A loop tyrosine marks the binding site on L-dopachrome isomerase from Pleocyemata, together with a short, largely hydrophobic helix near the C-terminus and several basic side chains. The starting design is a helical minibinder of 72 residues. Nothing here was measured: all structures and binding effects are computational predictions.

Target sequence: MPILQITTNVPKEKVTPDVLTTLSKMIAEMLGKSEAYCMVHVVPDQLMTFGGTTEPCAVALFCSLGKLGVEENKSYAAKLYPYLETTLGIPSGRMYMSFRDMKTSEIGYKGTTFHEILGR

Starting binder sequence: DPELRRAIRRAELLAEMLRPEGAPRAARTFSRQATALLRQGDRRRFKALADEIGSLILDGSRADQEAWARRQ

Predicted complex (target, then binder):
């Protein structure tokens, strides 16, 4: 159920396959969920600004069914931001990350919703 | 029977979700219990079992799922 989407003006050539697989393992471990349910989506080469300039920047969306909260999200950001700066060159001050605790009725899977699957 | 087919599908999806959480004993135990209840036509107890597993998947840890299996 976890989804991490990162939209960035960083060139596609900097987004290596190991960046995707490493992010997938990171979010599975930090959320305590199976990697089998994790999706990582990096959208490079986008026309974007941060603070009115076009240097490397990003916007990220981190969705989960639960496991999000004030303290949890601080911990997730503390791990994700340094990794993305080191690997993609996105300064920590040039990325916003939204954390979305989703309802089971808002995520579909295998032709239904997690509300039907999980019972709530 | 459309209701039975939906119940079987729900049971399969819940078991599949338990396996990747690293709780294969929980997946096997749940599948065995769910199959027995569905064969008996005990939809009330099946729903209660499936809702319990759904809560463990949504709110619980891997350790919680393993602990559930040990209590069965």
């Amino acid at each position: 159920m976890p989804i991490l989407q990162i939209t960035t003006n960083v060139p596609k050539e900097k987004v290596t396959p190991d960046v995707l697989t490493t992010l997938s393992k990171m979010i599975a471990e930090m959320l305590g969920k199976s990697e089998a349910y994790c999706m990582v989506h990096v959208v490079p080469d986008q026309l974007m600004t941060f603070g009115g300039t076009t240097e490397p920047c990003a916007v990220a969306l981190f969705c989960s069914l639960g496991k999000l909260g004030v303290e949890e999200n601080k911990s997730y950001a503390a791990k994700l931001y340094p990794y993305l700066e080191t690997t993609l060159g996105i300064p920590s001050g040039r990325m916003y990350m939204s954390f979305r605790d989703m309802k089971t009725s808002e995520i579909g899977y295998k032709g239904t919703t997690f509300h039907e699957i999980l019972g709530r | 029977d459309p209701e039975l087919r939906r119940a079987i599908r729900r049971a399969e999806l819940l078991a599949e979700m338990l396996r990747p959480e690293g709780a294969p004993r929980a997946a096997r135990t749940f599948s065995r219990q769910a199959t027995a209840l569905l064969r008996q036509g005990d939809r009330r107890r099946f729903k209660a079992l499936a809702d319990e597993i759904g809560s463990l998947i949504l709110d619980g840890s891997r350790a919680d799922q393993e602990a559930w299996a040990r209590r069965q």

In binder helix 1, R10 hydrogen-bonds to the backbone of target E116, I117 and L118, while L13 and L14 rest against target I117. Binder E16 pairs with target K110, and binder M17 and P20 meet the target tyrosine, Y37. From binder helix 3, I57 and L58 cover target L118, and S55 and D59 engage target R120. Each mutant is built on and compared with the working design, the best sequence so far.

If R10I/E21I is engineered into the starting binder, the target is predicted to find it a far looser partner. No reliable complex emerges, and the mutant is dropped. Isoleucine cannot replace the hydrogen bonds from R10 to the target backbone, a plausible cause, but the simultaneous change beside target S34 may also contribute.

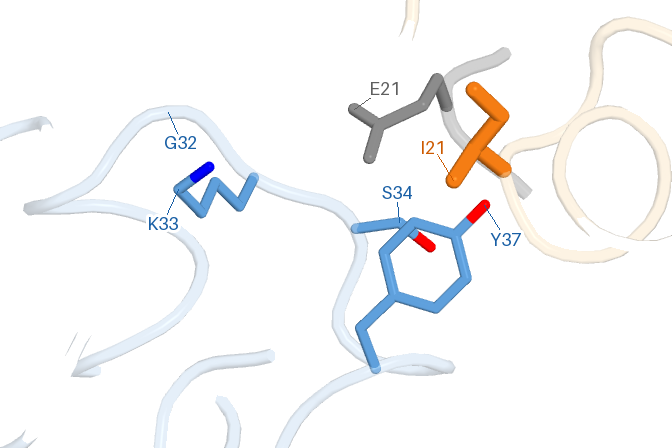
E21I near target K33, S34 and Y37, with the old side chain in gray, the new one in orange and target residues in blue. Dashes in these pictures mark polar contacts in a single prediction; the discussion ignores those that don't recur across predictions.

G54F/S55D renders the binder much less sticky in the prediction, again without a dependable binding mode. In helix 3, G54 grazes target L118 and S55 hydrogen-bonds to target R120. Aspartate could in principle pair with arginine, so crowding by phenylalanine is the likelier, though unproven, problem.

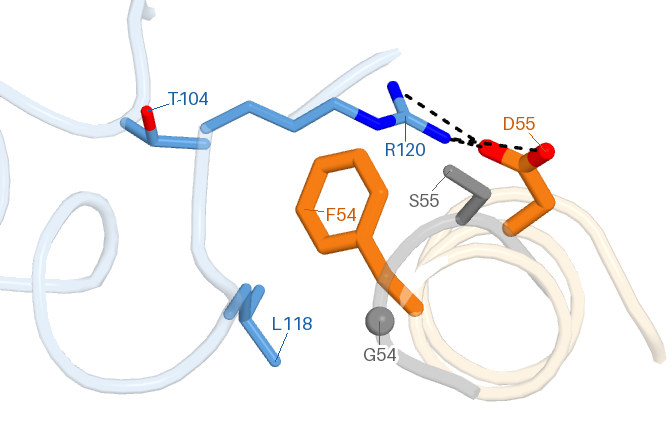
G54F/S55D with target T104, L118 and R120.

The modeled complex suggests that P20N/R62Q tightens binding, and this mutant becomes the working design. N20 keeps the backbone hydrogen bond to target S34 and the contact with target Y37, but leaves A36. In helix 4, Q62 gives up the arginine's faint contact with target K33 and S34. Binder E16 also loses its backbone bond to Y37, and E21 its contact with S34. These losses do not explain the gain, and neither mutation can be credited alone.

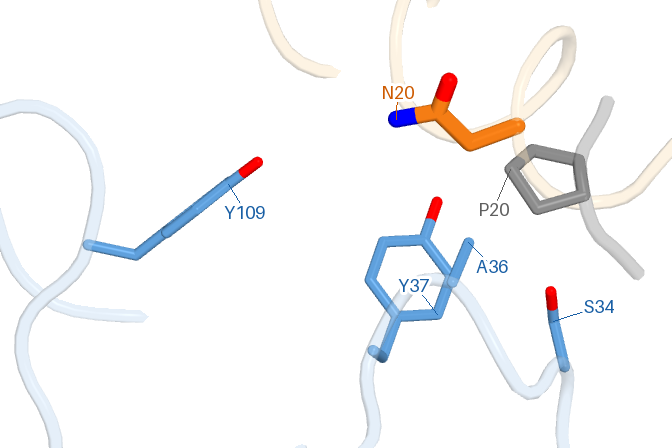
P20N with target S34, A36, Y37 and Y109.

The E21M variant is expected to bind more strongly than the working design and replaces it. The glutamate at this point touches only target Y37, whereas methionine reaches both S34 and Y37. A flexible, uncharged chain probably lies more comfortably against the aromatic ring. Elsewhere, R10 gains a hydrogen bond to the backbone of target L118, and the L58 backbone gains one to target K33, while M17 leaves L118 and N20 loses its bond to S34.

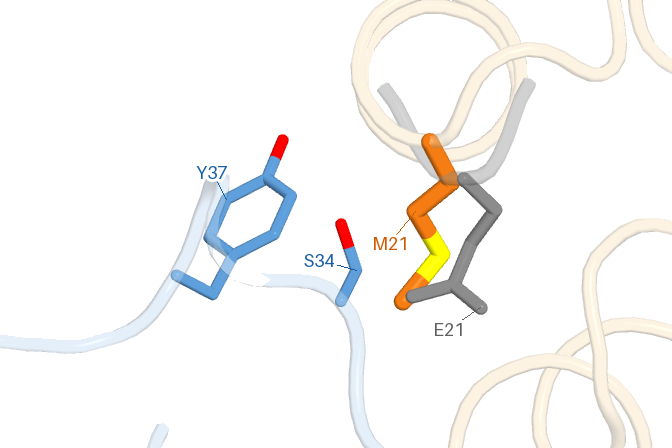
E21M with target S34 and Y37.

As far as predicted binding goes, L13D/M21F is strongly detrimental. D13 forms a salt bridge with target K110 but abandons the leucine's packing against K110 and I117. F21 adds a contact with target K33, yet both hydrogen bonds gained with E21M disappear. Uncovering I117 may be costly, although the two mutations cannot be separated.

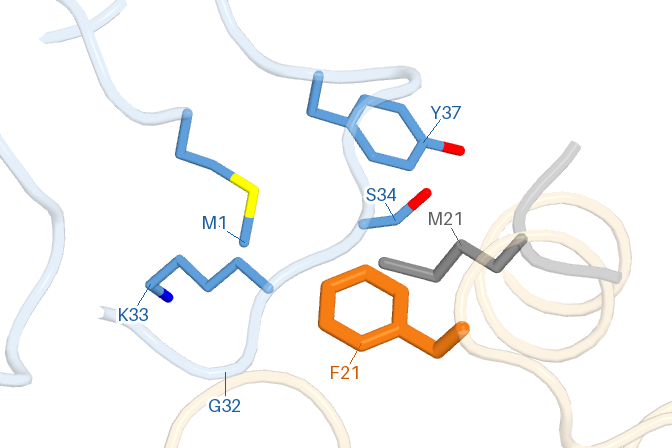
M21F with target K33, S34 and Y37.

The computed effect of R6N/L13E on binding is a large reduction. N6, in helix 1, loses only a marginal contact with target E116. E13 still lies against target K110 and I117 and adds a salt bridge to the lysine, so the contacts offer no clear explanation. One possibility is the cost of stripping water from a carboxylate beside isoleucine.

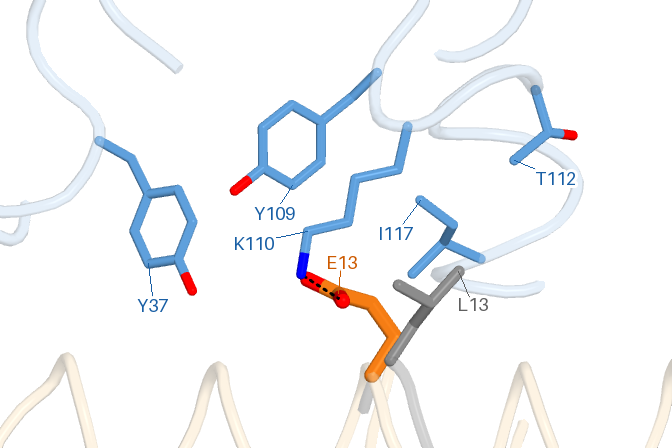
L13E with target K110, T112 and I117.

With D59I in helix 3, the binder is predicted to be a looser partner. The salt bridge to target R120 gives way to glancing contacts with target K67 and R120. An acid presumably suits these basic neighbors better than a branched hydrocarbon does.

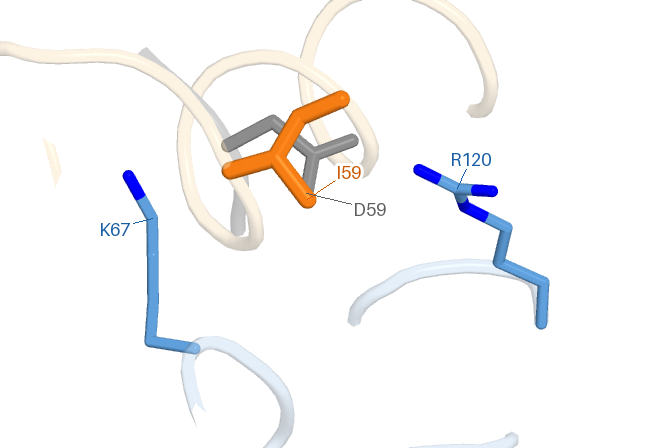
D59I with target K67 and R120.

M17F/S55Q makes the modeled binder far less sticky. F17 retains target Y37 and F114 and also reaches Y109 and I117, while Q55 keeps the hydrogen bond to target R120 and lies against that residue. The added contacts do not account for the loss, though a rigid ring may fit poorly where methionine can bend.

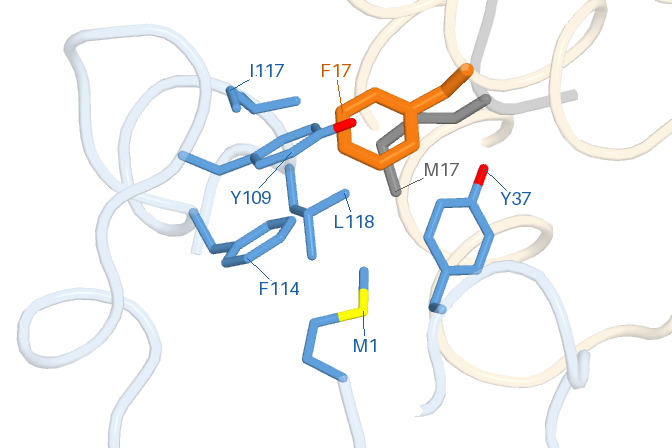
M17F with target Y37, Y109, F114 and I117.

Modeling suggests that M21N/G54W greatly loosens binding, and the binder cannot be placed with confidence. The mutant removes the methionine that covers target S34 and Y37 and puts a very large side chain next to target L118. The resemblance to G54F/S55D hints at limited room at position 54, but neither mutant isolates it.

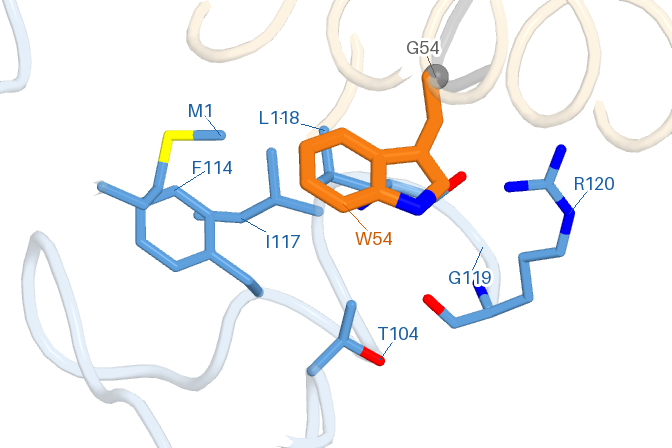
G54W, laid onto the earlier design's pose, with target F114, I117, L118 and R120.

The D51W variant is expected to bind more weakly than the working design. D51, in helix 3, only skims target L118 and G119, whereas tryptophan settles against target R120. That contact may not repay the removal of a negative charge near the arginine.

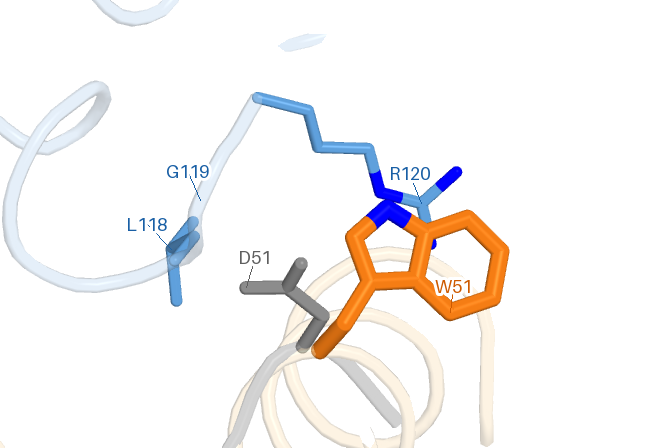
D51W with target L118, G119 and R120.

For predicted binding, L13Y is detrimental. Tyrosine preserves the contacts with target K110 and I117 and adds a hydrogen bond to the K110 backbone. With no contact lost, a poorer fit of the ring is only an inference.

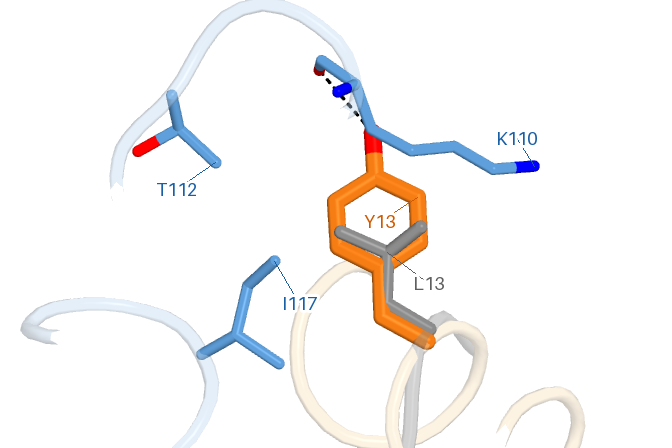
L13Y with target K110, T112 and I117.

The modeled effect of L13F is a reduction in binding. Phenylalanine meets the same target residues as leucine, K110 and I117. Since both aromatic replacements fall short, ring size or shape seems a likelier cause than the tyrosine hydroxyl.

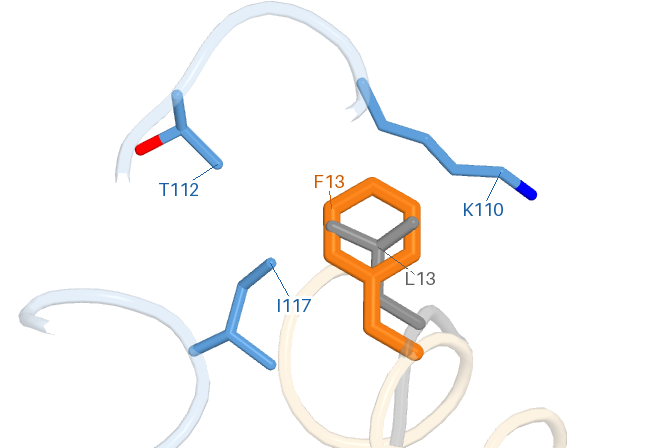
L13F with target K110, T112 and I117.

If A50V is introduced into helix 3, the predicted association is far looser. Alanine brushes target L118; valine also brushes I117 and G119 without packing firmly, and binder R10 loses its hydrogen bond to the L118 backbone. Even modest bulk here may disturb how the end of the target helix is seated.

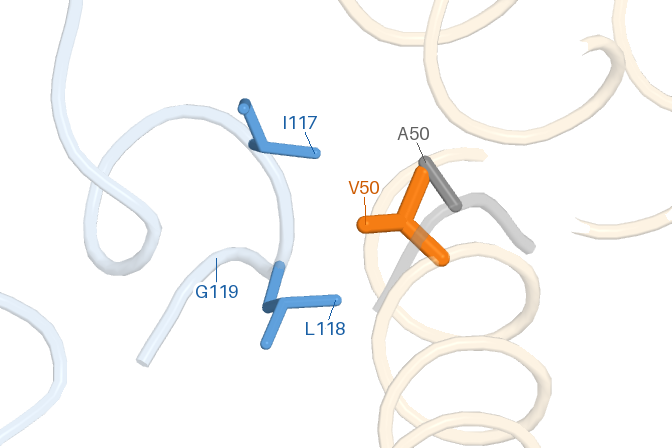
A50V with target I117, L118 and G119.

M17W leaves the binder with a much weaker computed grip. Tryptophan keeps target Y37 and F114 and adds I117 and L118, while binder N20 picks up target S34 and A36. However, M21 parts from Y37, and the hydrogen bonds from R10 to target L118 and from L58 to target K33 vanish. The large ring appears to make room at its neighbors' expense.

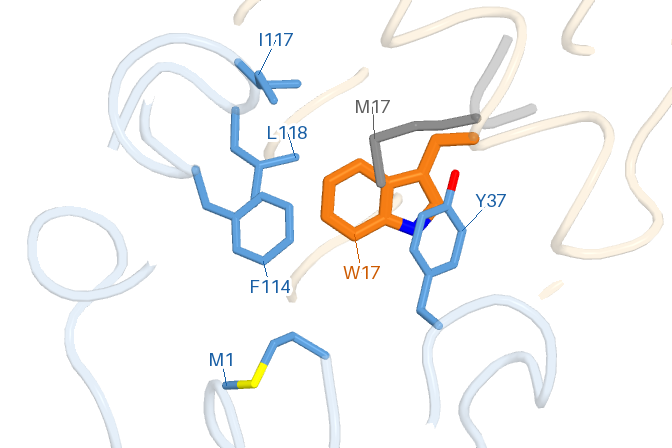
M17W with target Y37, F114, I117 and L118.

The modeled complex indicates that D51L loosens binding. Leucine replaces the aspartate's marginal contacts with packing against target G119 and R120. As with D51W, closer contact does not help, which supports a role for charge or solvation at this position.

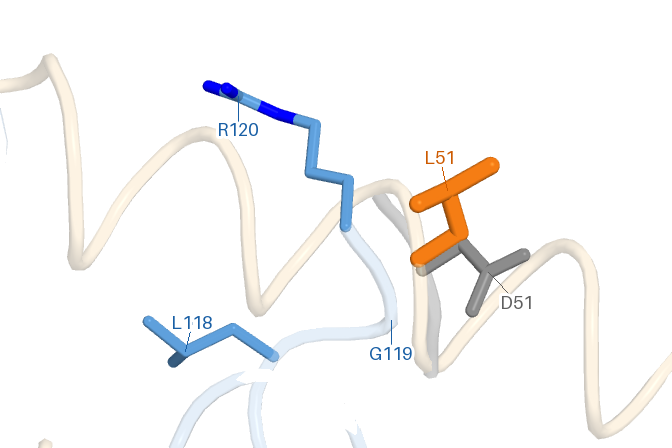
D51L with target L118, G119 and R120.

The R10W/L14V variant is predicted to bind far more weakly than the working design. W10 still touches target I117 and bonds to its backbone, but the bonds to E116 and L118 are gone, and the shorter V14 scarcely reaches I117. Both mutations erode contact with the same target helix, and their shares are unknown.

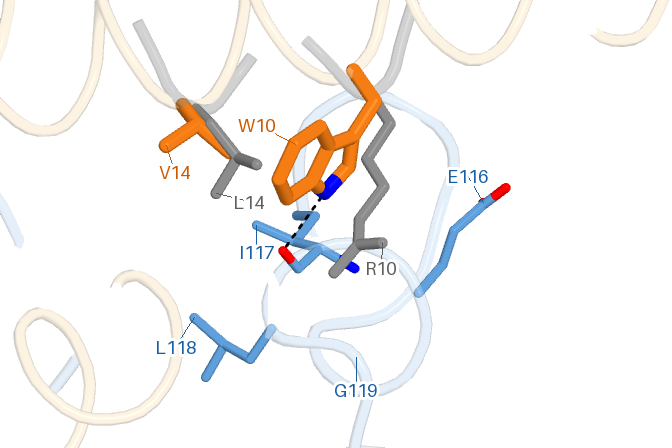
R10W/L14V with target E116, I117, L118 and G119.

The best design overall carries P20N/E21M/R62Q. It is predicted to bind far better than the starting binder, and its interface is modeled with confidence.

Final binder sequence: DPELRRAIRRAELLAEMLRNMGAPRAARTFSRQATALLRQGDRRRFKALADEIGSLILDGSQADQEAWARRQ

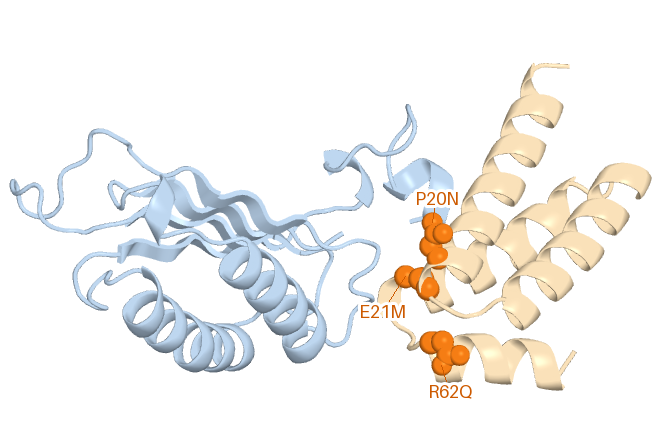
The final complex, with the target in pale blue, the binder in pale orange and the side chains changed by P20N/E21M/R62Q as orange spheres.

The predictions favor a binder that holds both the target's C-terminal helix and its Y37 loop. At the helix, they favor arginine at binder position 10 to bond with the backbone, and aliphatic side chains at 13, 14, 57 and 58 to cover target I117 and L118. At the loop, they favor flexible methionines at binder positions 17 and 21. Binder N20 hydrogen-bonds to Y37 in the final complex, although its benefit is seen only together with Q62. Around this core, binder E16 and D59 supply acids for target K110 and R120, S55 adds a hydrogen bond to R120, and D51 is preferred over hydrophobic replacements.

The predictions disfavor aromatic rings at binder position 13, tryptophan at 17, extra bulk at 50 and loss of the acid at 59. On the less direct evidence of double mutants, they also disfavor acids at 13, phenylalanine at 17, large residues at 54 and replacement of R10. At this site, they favor side chains that preserve the surrounding fit over those that merely add contacts.